# Substitutions in a minibinder for a peptidyl-prolyl isomerase

## The starting design

The starting design is a 64-residue minibinder that lays two helices and a short terminal loop against its target, a peptidyl-prolyl cis-trans isomerase from Pseudomonadota. All structures and binding outcomes here are computed, not measured.

Target sequence: MEISRNKVVSFHYELRNKEGTILEDNFNDTPSLYMHGADNIISGLENAMTGHSVGDEFEVTLAAKDAYGEIEPNKTERIPAKYLKHEGKLKLGQAVRFNTDKGMRNATVIKVGKFSVGVDLNHPLAGQSLSFKILIKDIRDATDEEIRHRHAHGEGGHQH

Starting binder sequence: QSIVEAFLEQAREFKREFRRFFRRVIRRMRRLGASEEEIEEVKRELRIEESQELLRYILAYWGQ

A model of the two together, with the target as the first chain:
């Protein structure tokens, strides 16, 4: 079985920057799970996953445009400070996560005001060339519900 | 503190927070008499949720 649209893929990864520094590594943790063809992961990585089988180990290097994109200088917003009360005292450069009426958002603090916070919506890894080492652990067909919701759920058993 | 370092630190904090929650859930299940089979199923579900949270934070585009 090869990775293609509507497959649910379980995998380990090691993420490095262009200097070779390891930024994240889940080889000693629970594998990540995504649904192929559902925009669950960055497109360059998804494209590199296509056609691989269980047990495959491979590396891919993505230019910024194929990973998190180039930095967009105008991708900033001001948000009400109340959305960030749970973060406590805010610092410039801090990664924050907050709920809005449109859902969960992630951003980086670039300006702290009394009633509003300036945030940058670029991914923190935007502008970087990144290298991935991948190990494919498992591949299964997505369920009808997973396809409808466009994301992977836990495996079998109705306790998921 | 660089933006990348703050981003990676928040990922580590997600792991710590989730694992604290995980331990509370399992402790409660044992107190209520859950079988080891039931506990193992919940452990699998919780590990998957942790990995999914990290996947969305690290490997997905923000704003999706």
């Amino acid at each position: 079985m090869e990775i293609s649209r509507n497959k649910v893929v379980s995998f380990h990864y090691e993420l490095r920057n262009k200097e070779g520094t390891i930024l994240e590594d889940n080889f000693n943790d629970t594998p990540s799970l995504y649904m192929h063809g559902a925009d669950n992961i960055i497109s360059g990585l998804e494209n590199a996953m296509t056609g691989h089988s269980v047990g495959d180990e491979f590396e891919v290097t993505l230019a910024a445009k194929d990973a998190y994109g180039e930095i967009e200088p105008n991708k900033t917003e001001r948000i009400p400070a109340k959305y960030l009360k749970h973060e406590g005292k805010l610092k410039l450069g801090q990664a924050v996560r907050f709920n809005t009426d449109k859902g969960m958002r992630n951003a980086t603090v670039i300006k702290v005001g009394k009633f509003s916070v300036g945030v940058d919506l670029n991914h923190p890894l935007a502008g970087q060339s990144l290298s991935f080492k991948i190990l494919i652990k498992d591949i299964r067909d997505a369920t009808d519900e997973e396809i409808r919701h466009r994301h992977a759920h836990g495996e079998g058993g109705h306790q998921h | 503190q660089s933006i990348v370092e703050a981003f990676l630190e928040q990922a580590r904090e997600f792991k710590r927070e989730f694992r604290r929650f995980f331990r509370r859930v399992i402790r409660r299940m044992r107190r209520l008499g859950a079988s080891e089979e039931e506990i193992e199923e919940v452990k699998r579900e919780l590990r998957i949720e942790e990995s999914q949270e990290l996947l969305r934070y690290i490997l997905a585009y923000w704003g999706q």

In helix 1, binder Phe7 rests against target His123, Pro124 and Leu125, while binder Lys15 and Arg19 form salt bridges with target Glu24 and Asp29, respectively. In helix 2, binder Leu55 and Leu59 meet a hydrophobic patch around target Phe11. From the loop, binder Tyr61 reaches target Ile42 and Ser43, and binder Trp62 reaches target Asn106, Ala107, His123 and Pro124.

Every substitution is in the binder. Each mutant is built on, and compared with, the baseline, meaning the best design so far.

## Mutant 1: I3A and R19P

Q: What happens when helix 1 takes both I3A and R19P?

A: The predicted loss is large, and the baseline stays. Binder Ile3 originally touches target Thr108 and Pro124, and binder Arg19 pairs with target Asp29. The mutant cannot be placed reliably, so its contacts are unknown. Alanine offers less surface, while proline removes a charge and may distort the helix. Either could contribute.

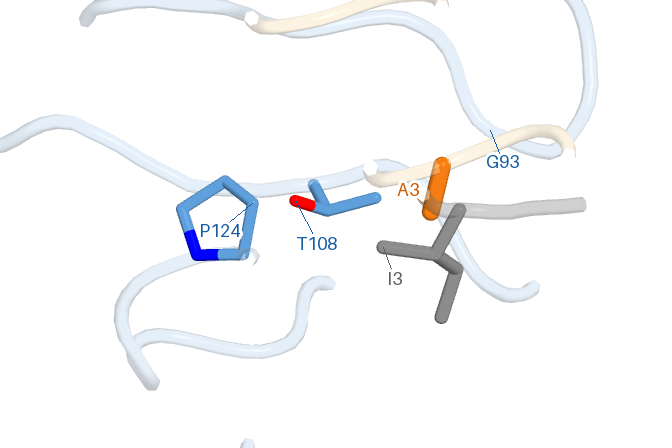
I3A near target Gly93, Thr108 and Pro124, with the old side chain gray, the new one orange and target residues blue. Dashes in these pictures mark polar contacts in a single prediction; the text counts only contacts that most of the models share.

## Mutant 2: K15H and Y57D

Q: How does K15H in helix 1 fare alongside Y57D in helix 2?

A: The pair is predicted to impair binding severely and is dropped. In the baseline, binder Lys15 bridges to target Glu24 and binder Tyr57 lies against target Asn106. No dependable arrangement emerges for the mutant. Mostly neutral histidine is probably a weak replacement for lysine, and aspartate swaps a ring for a charge, but their effects cannot be separated.

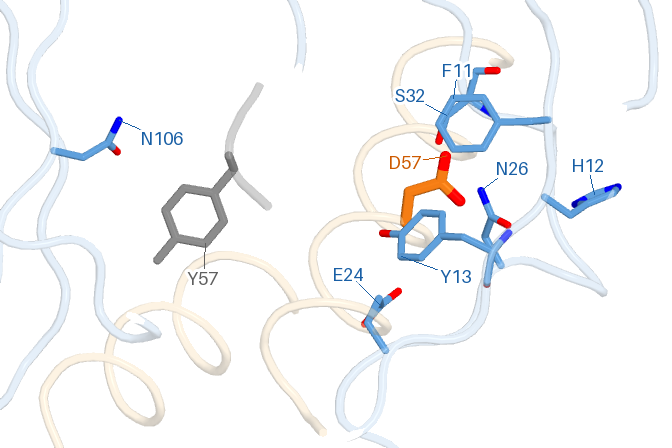
Y57D overlaid on the baseline pose, with target residues including Tyr13, Glu24 and Asn106.

## Mutant 3: I48Q

Q: What does I48Q do in helix 2?

A: It brings a large predicted gain and becomes the baseline. Binder Gln48 touches target Gly154, just as isoleucine does. Elsewhere, binder Gln10 gains a hydrogen bond to the backbone of target Ala95, while binder Glu53 and Tyr57 lose their respective contacts with target Arg97 and Asn106. A polar amide may suit the nearby target loops better, though the contacts do not explain so large a gain.

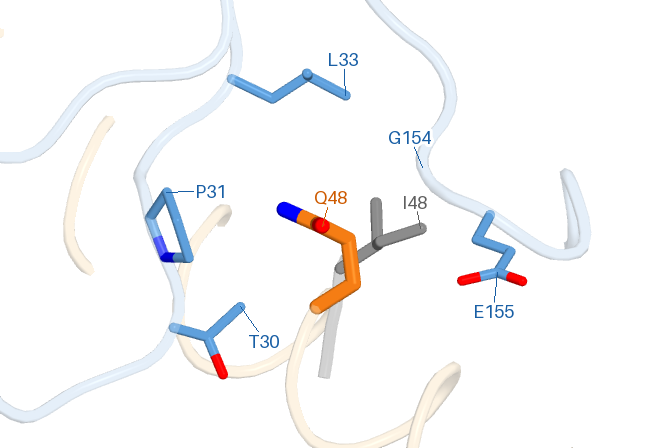
I48Q with target Thr30, Pro31, Leu33, Gly154 and Glu155.

## Mutant 4: S51A and I58F

Q: What follows from combining S51A and I58F in helix 2?

A: This is a better predicted binder, so both substitutions join I48Q in the baseline. Binder Ala51 stays against target Thr30 but gives up serine's hydrogen bonds to the backbone of target Thr30 and Pro31. Binder Phe58 keeps the contact with target Glu24 and the backbone hydrogen bond to target Tyr68, and also reaches target Leu15.

New hydrogen bonds link binder Gln48 to the backbone of target Pro31, and the backbones of binder Leu59 and Ala60 to target Tyr68. The ring may fill the site more fully, but neither substitution can take sole credit.

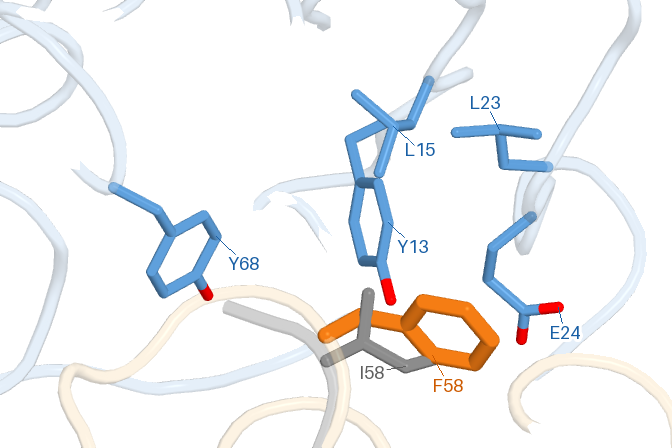
I58F with target Tyr13, Leu15, Leu23, Glu24 and Tyr68.

## Mutant 5: L8F and A60Y

Q: How does the design respond to L8F in helix 1 and A60Y in the loop?

A: The result is a predicted loss, and neither is kept. Binder Phe8 retains target Leu23 and adds target Leu125, which binder Phe7 loses. Binder Tyr60 meets target Asn40 but lacks alanine's backbone hydrogen bond to target Tyr68. Binder Leu55 and Leu59 also lose some hydrophobic contact, suggesting that the added bulk unsettles neighbouring residues.

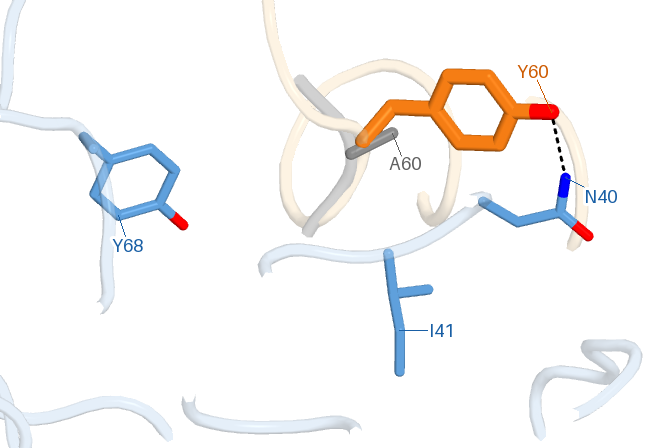
A60Y with target Asn40, Ile41 and Tyr68.

## Mutant 6: Y57K

Q: What is the effect of Y57K in helix 2?

A: It makes a far poorer predicted binder and is discarded. Binder Tyr57 only grazes target His123 in the baseline, yet the lysine mutant has no reliable placement. Direct contacts do not explain this. Since the mutant containing Y57D also fares badly, the ring may support the binder's shape, or charge may be unwelcome here.

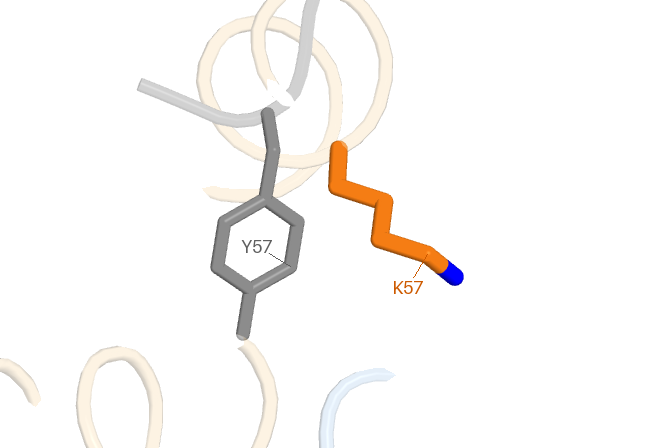
Y57K overlaid on the baseline pose, with no target residue near enough to draw.

## Mutant 7: A6S

Q: Does A6S in helix 1 change predicted binding?

A: Predicted binding is about the same, so the baseline keeps Ala6. Both side chains sit against target Gly93. Serine is probably small enough to fit, and its hydroxyl adds no steady hydrogen bond to the target.

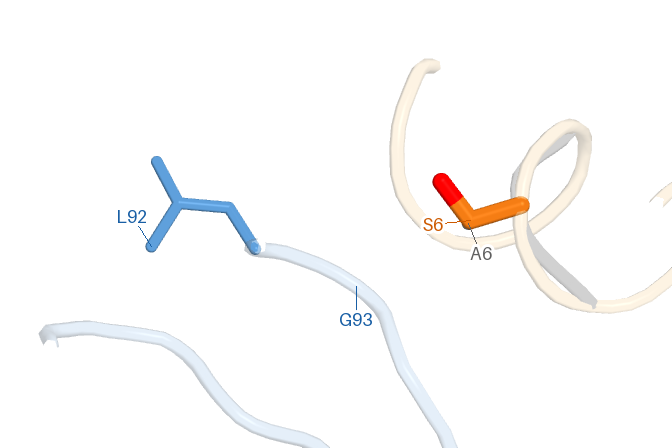
A6S beside target Leu92 and Gly93.

## Mutant 8: A51V and A60L

Q: What comes of A51V in helix 2 with A60L in the loop?

A: A large predicted loss follows, and both alanines stay. Binder Val51 touches target Ser32 as well as Thr30. Binder Leu60 meets target Asn40, and its backbone no longer bonds to target Tyr68. Helix 1 loses contacts, and binder Arg56 approaches the like-charged target Arg97. Despite a new backbone hydrogen bond from binder Tyr57 to target His123, the extra bulk seems to shift the binder unfavorably.

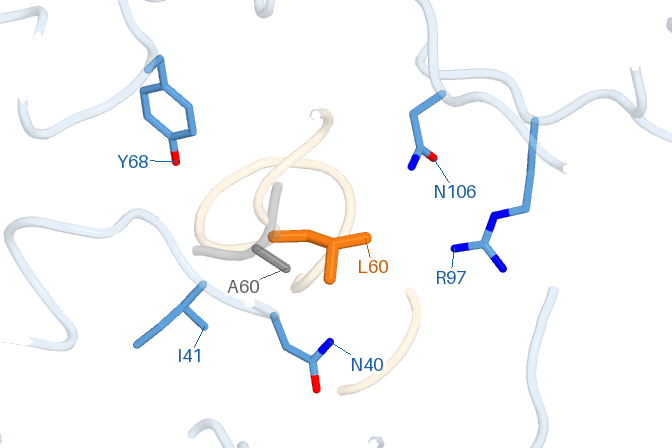
A60L with target Asn40, Ile41, Tyr68, Arg97 and Asn106.

## Mutant 9: R19L and L54F

Q: How do R19L in helix 1 and L54F in helix 2 perform together?

A: They are predicted to impair binding greatly and are not carried forward. Binder Leu19 cannot form arginine's salt bridge to target Asp29. Binder Phe54 settles against target Glu24, which leucine only brushes, but binder Gln48 and Gln52 lose their hydrogen bonds to the backbone of target Pro31 and Leu33. The missing bridge is a plausible cause, though the new ring may contribute.

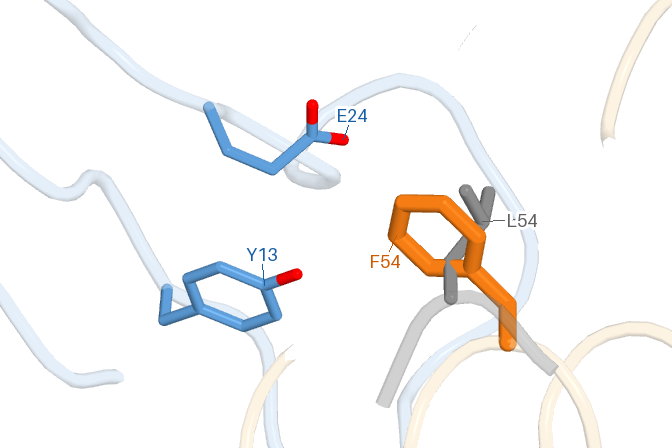
L54F beside target Tyr13 and Glu24.

## Mutant 10: E41R

Q: What does the charge reversal E41R do in helix 2?

A: The prediction hardly moves, and the baseline stands. Binder Glu41 has only a glancing contact with target Glu155. Arginine could attract that acid in principle, but it finds no lasting partner, so the position appears peripheral.

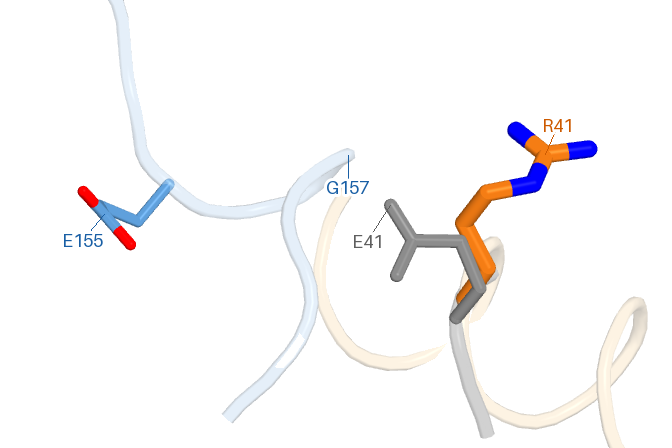
E41R with target Glu155 and Gly157.

## Mutant 11: R19F

Q: What happens with R19F alone in helix 1?

A: The predicted loss is large, so binder Arg19 stays. Phenylalanine cannot replace its salt bridge to target Asp29, and the modelled complex becomes uncertain. This mutant isolates the position. Together with the proline and leucine results, it suggests that the charge pair helps hold helix 1 in place.

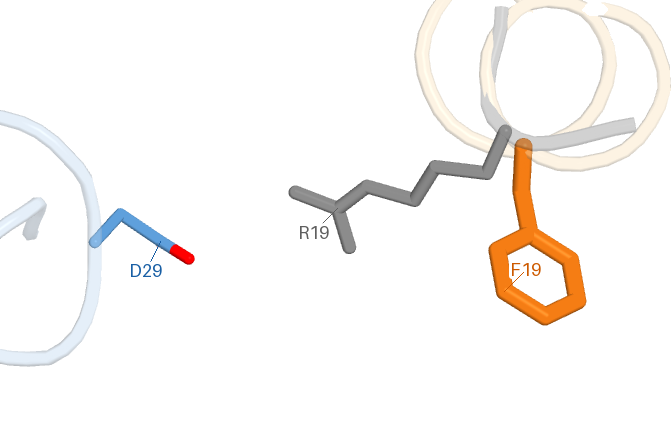
R19F overlaid on the baseline pose, with target Asp29.

## Mutant 12: R19F and L55R

Q: What if R19F is accompanied by L55R in helix 2?

A: The mutant is a much poorer predicted binder than the baseline and is set aside. The bridge to target Asp29 is again absent. Binder Leu55 nestles against target Phe11, Ser32 and Ile41, whereas binder Arg55 hydrogen-bonds to the backbone of target Asn40. A charge probably suits this largely nonpolar site poorly, but R19F alone already gives a large predicted loss.

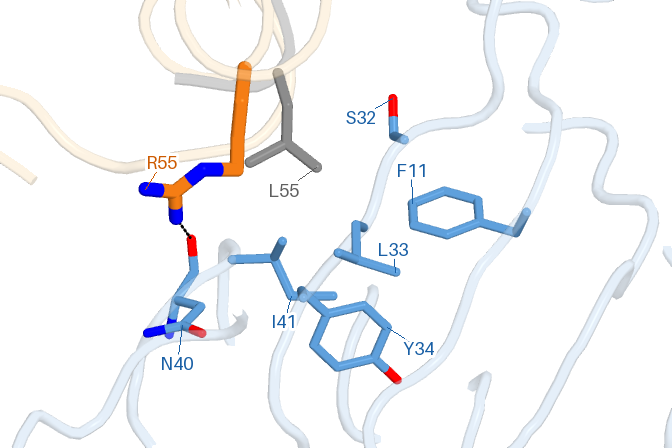
L55R with target residues including Phe11, Ser32, Asn40 and Ile41.

## Mutant 13: R44P and L59H

Q: How does helix 2 respond to R44P and L59H?

A: The pair gives a large predicted loss and is dropped. Binder Leu59 fits among target Phe11, Tyr13, Leu45 and Phe132, while histidine instead lies along target Asn40, Ile41 and Ile42. Binder Arg44 only skims target Glu155, and proline makes no steady contact. Leaving the hydrophobic pocket, disrupting the helix, or both could account for the result.

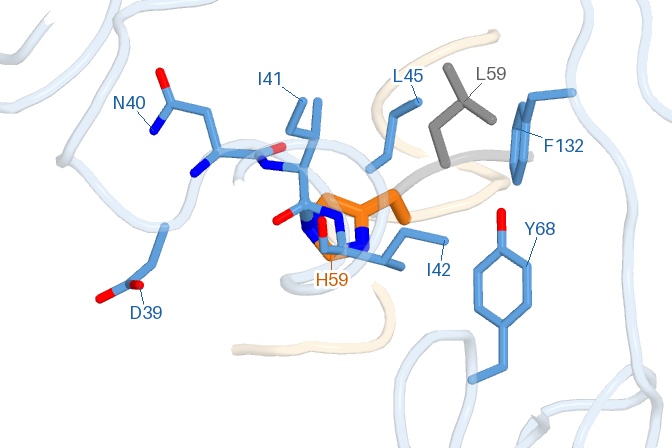
L59H with target residues including Asn40, Ile41, Ile42, Leu45 and Phe132.

## Mutant 14: F58M and A60G

Q: What results from F58M in helix 2 and A60G in the loop?

A: Together they are predicted to impair binding, and the baseline holds. Binder Met58 keeps target Glu24 and Tyr68 as partners but loses target Leu15. Binder Gly60 lacks alanine's backbone hydrogen bond to target Tyr68. Losing the ring and loosening the loop are both plausible causes.

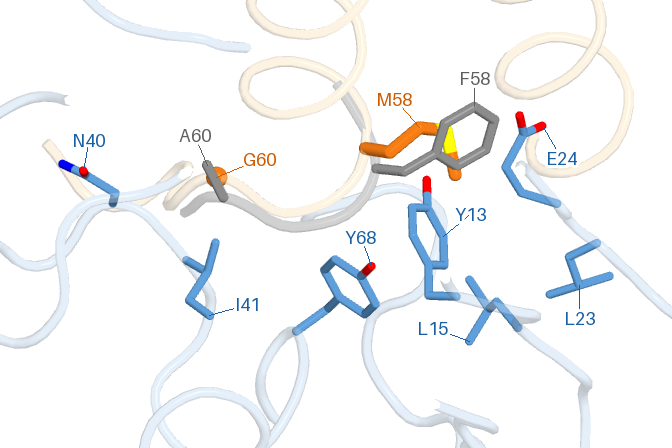
F58M and A60G with target residues including Leu15, Glu24, Asn40 and Tyr68.

## Mutant 15: E45K

Q: How does the charge reversal E45K fare in helix 2?

A: There is no clear predicted gain or loss, and it is not adopted. Binder Lys45 makes fuller contact with target Glu155 than glutamate does, but forms no salt bridge. Opposite charges may count for little at this edge of the interface.

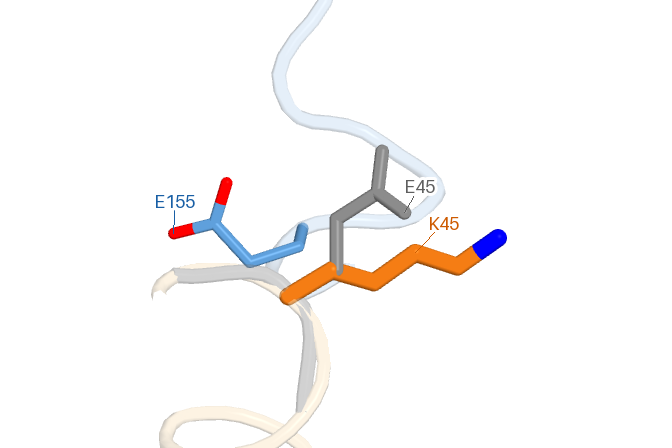
E45K beside target Glu155.

## Mutant 16: E13V

Q: What does E13V do in helix 1?

A: Predicted binding is essentially unchanged, and the baseline keeps Glu13. Valine gives up the salt bridge to target Lys91, and binder Ala6 loses touch with target Gly93. This bridge appears dispensable, perhaps because surrounding water screens it.

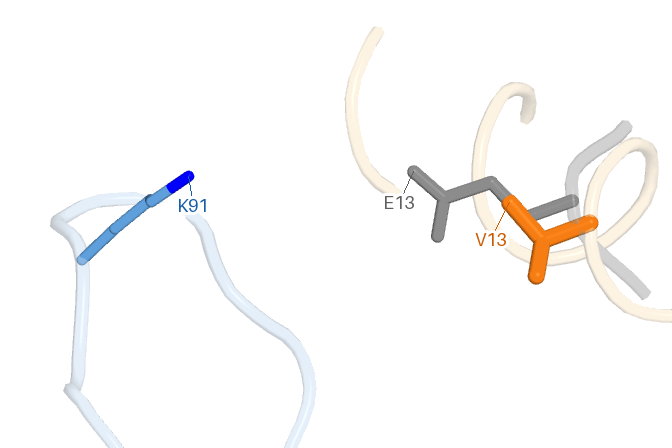
E13V beside target Lys91.

## Mutant 17: F7I

Q: What is the effect of F7I in helix 1?

A: It yields a poorer predicted binder and is not kept. Binder Phe7 spans target His123, Pro124 and Leu125, whereas isoleucine reaches only Pro124. Both side chains are hydrophobic, so the ring's breadth and reach probably make the difference.

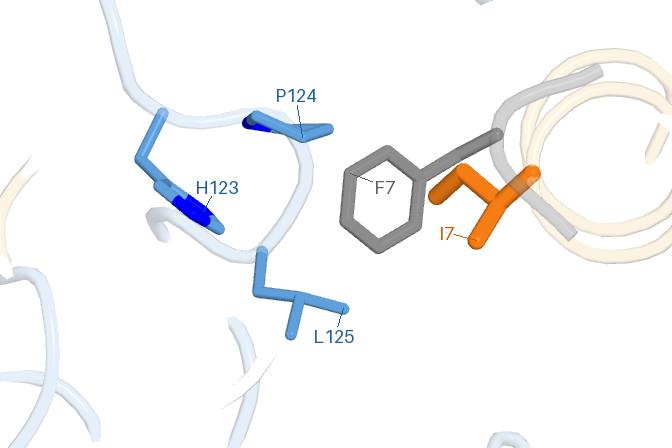
F7I with target His123, Pro124 and Leu125.

## The resulting design

The best design overall is mutant 4, which carries I48Q, S51A and I58F. It is a far better predicted binder than the start, and its interface is modelled with confidence.

Final binder sequence: QSIVEAFLEQAREFKREFRRFFRRVIRRMRRLGASEEEIEEVKRELRQEEAQELLRYFLAYWGQ

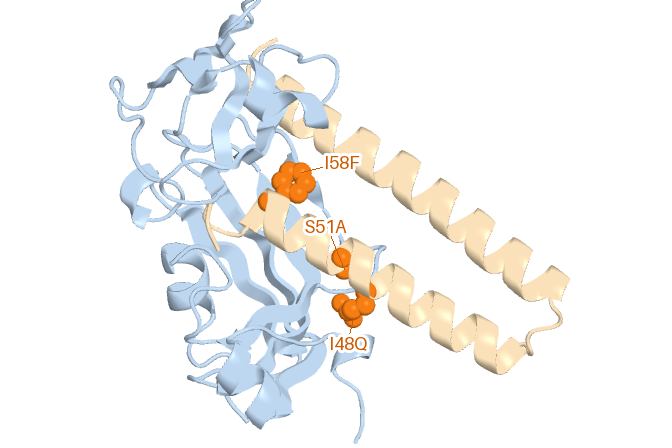
The whole final complex, with the target pale blue, the binder pale orange and the I48Q, S51A and I58F side chains as orange spheres.

## What this target wants from a binder

The predictions favor a hydrophobic centre, with binder Leu55 and Leu59 around target Phe11 and binder Phe58 reaching target Leu15. They also favor alanine at binder positions 51 and 60, with the backbone of binder residues 58 to 60 bonded to target Tyr68. These preferences all come from paired substitutions. Binder Tyr61 and Trp62 make broad contacts but are untested.

Single substitutions give firmer support to four binder residues: polar Gln48 near target Pro31 and Gly154, positive Arg19 opposite target Asp29, aromatic Phe7 across target His123 to Leu125, and Tyr57 despite its slight contact. Binder positions 6, 13, 41 and 45 tolerate the substitutions tried, without predicted benefit.

The predictions argue against replacing binder Arg19, shrinking binder Phe7 or putting a charge at binder position 57. More tentatively, they disfavor helix prolines, polar or charged side chains at binder positions 55 and 59, and either bulk or glycine at binder position 60.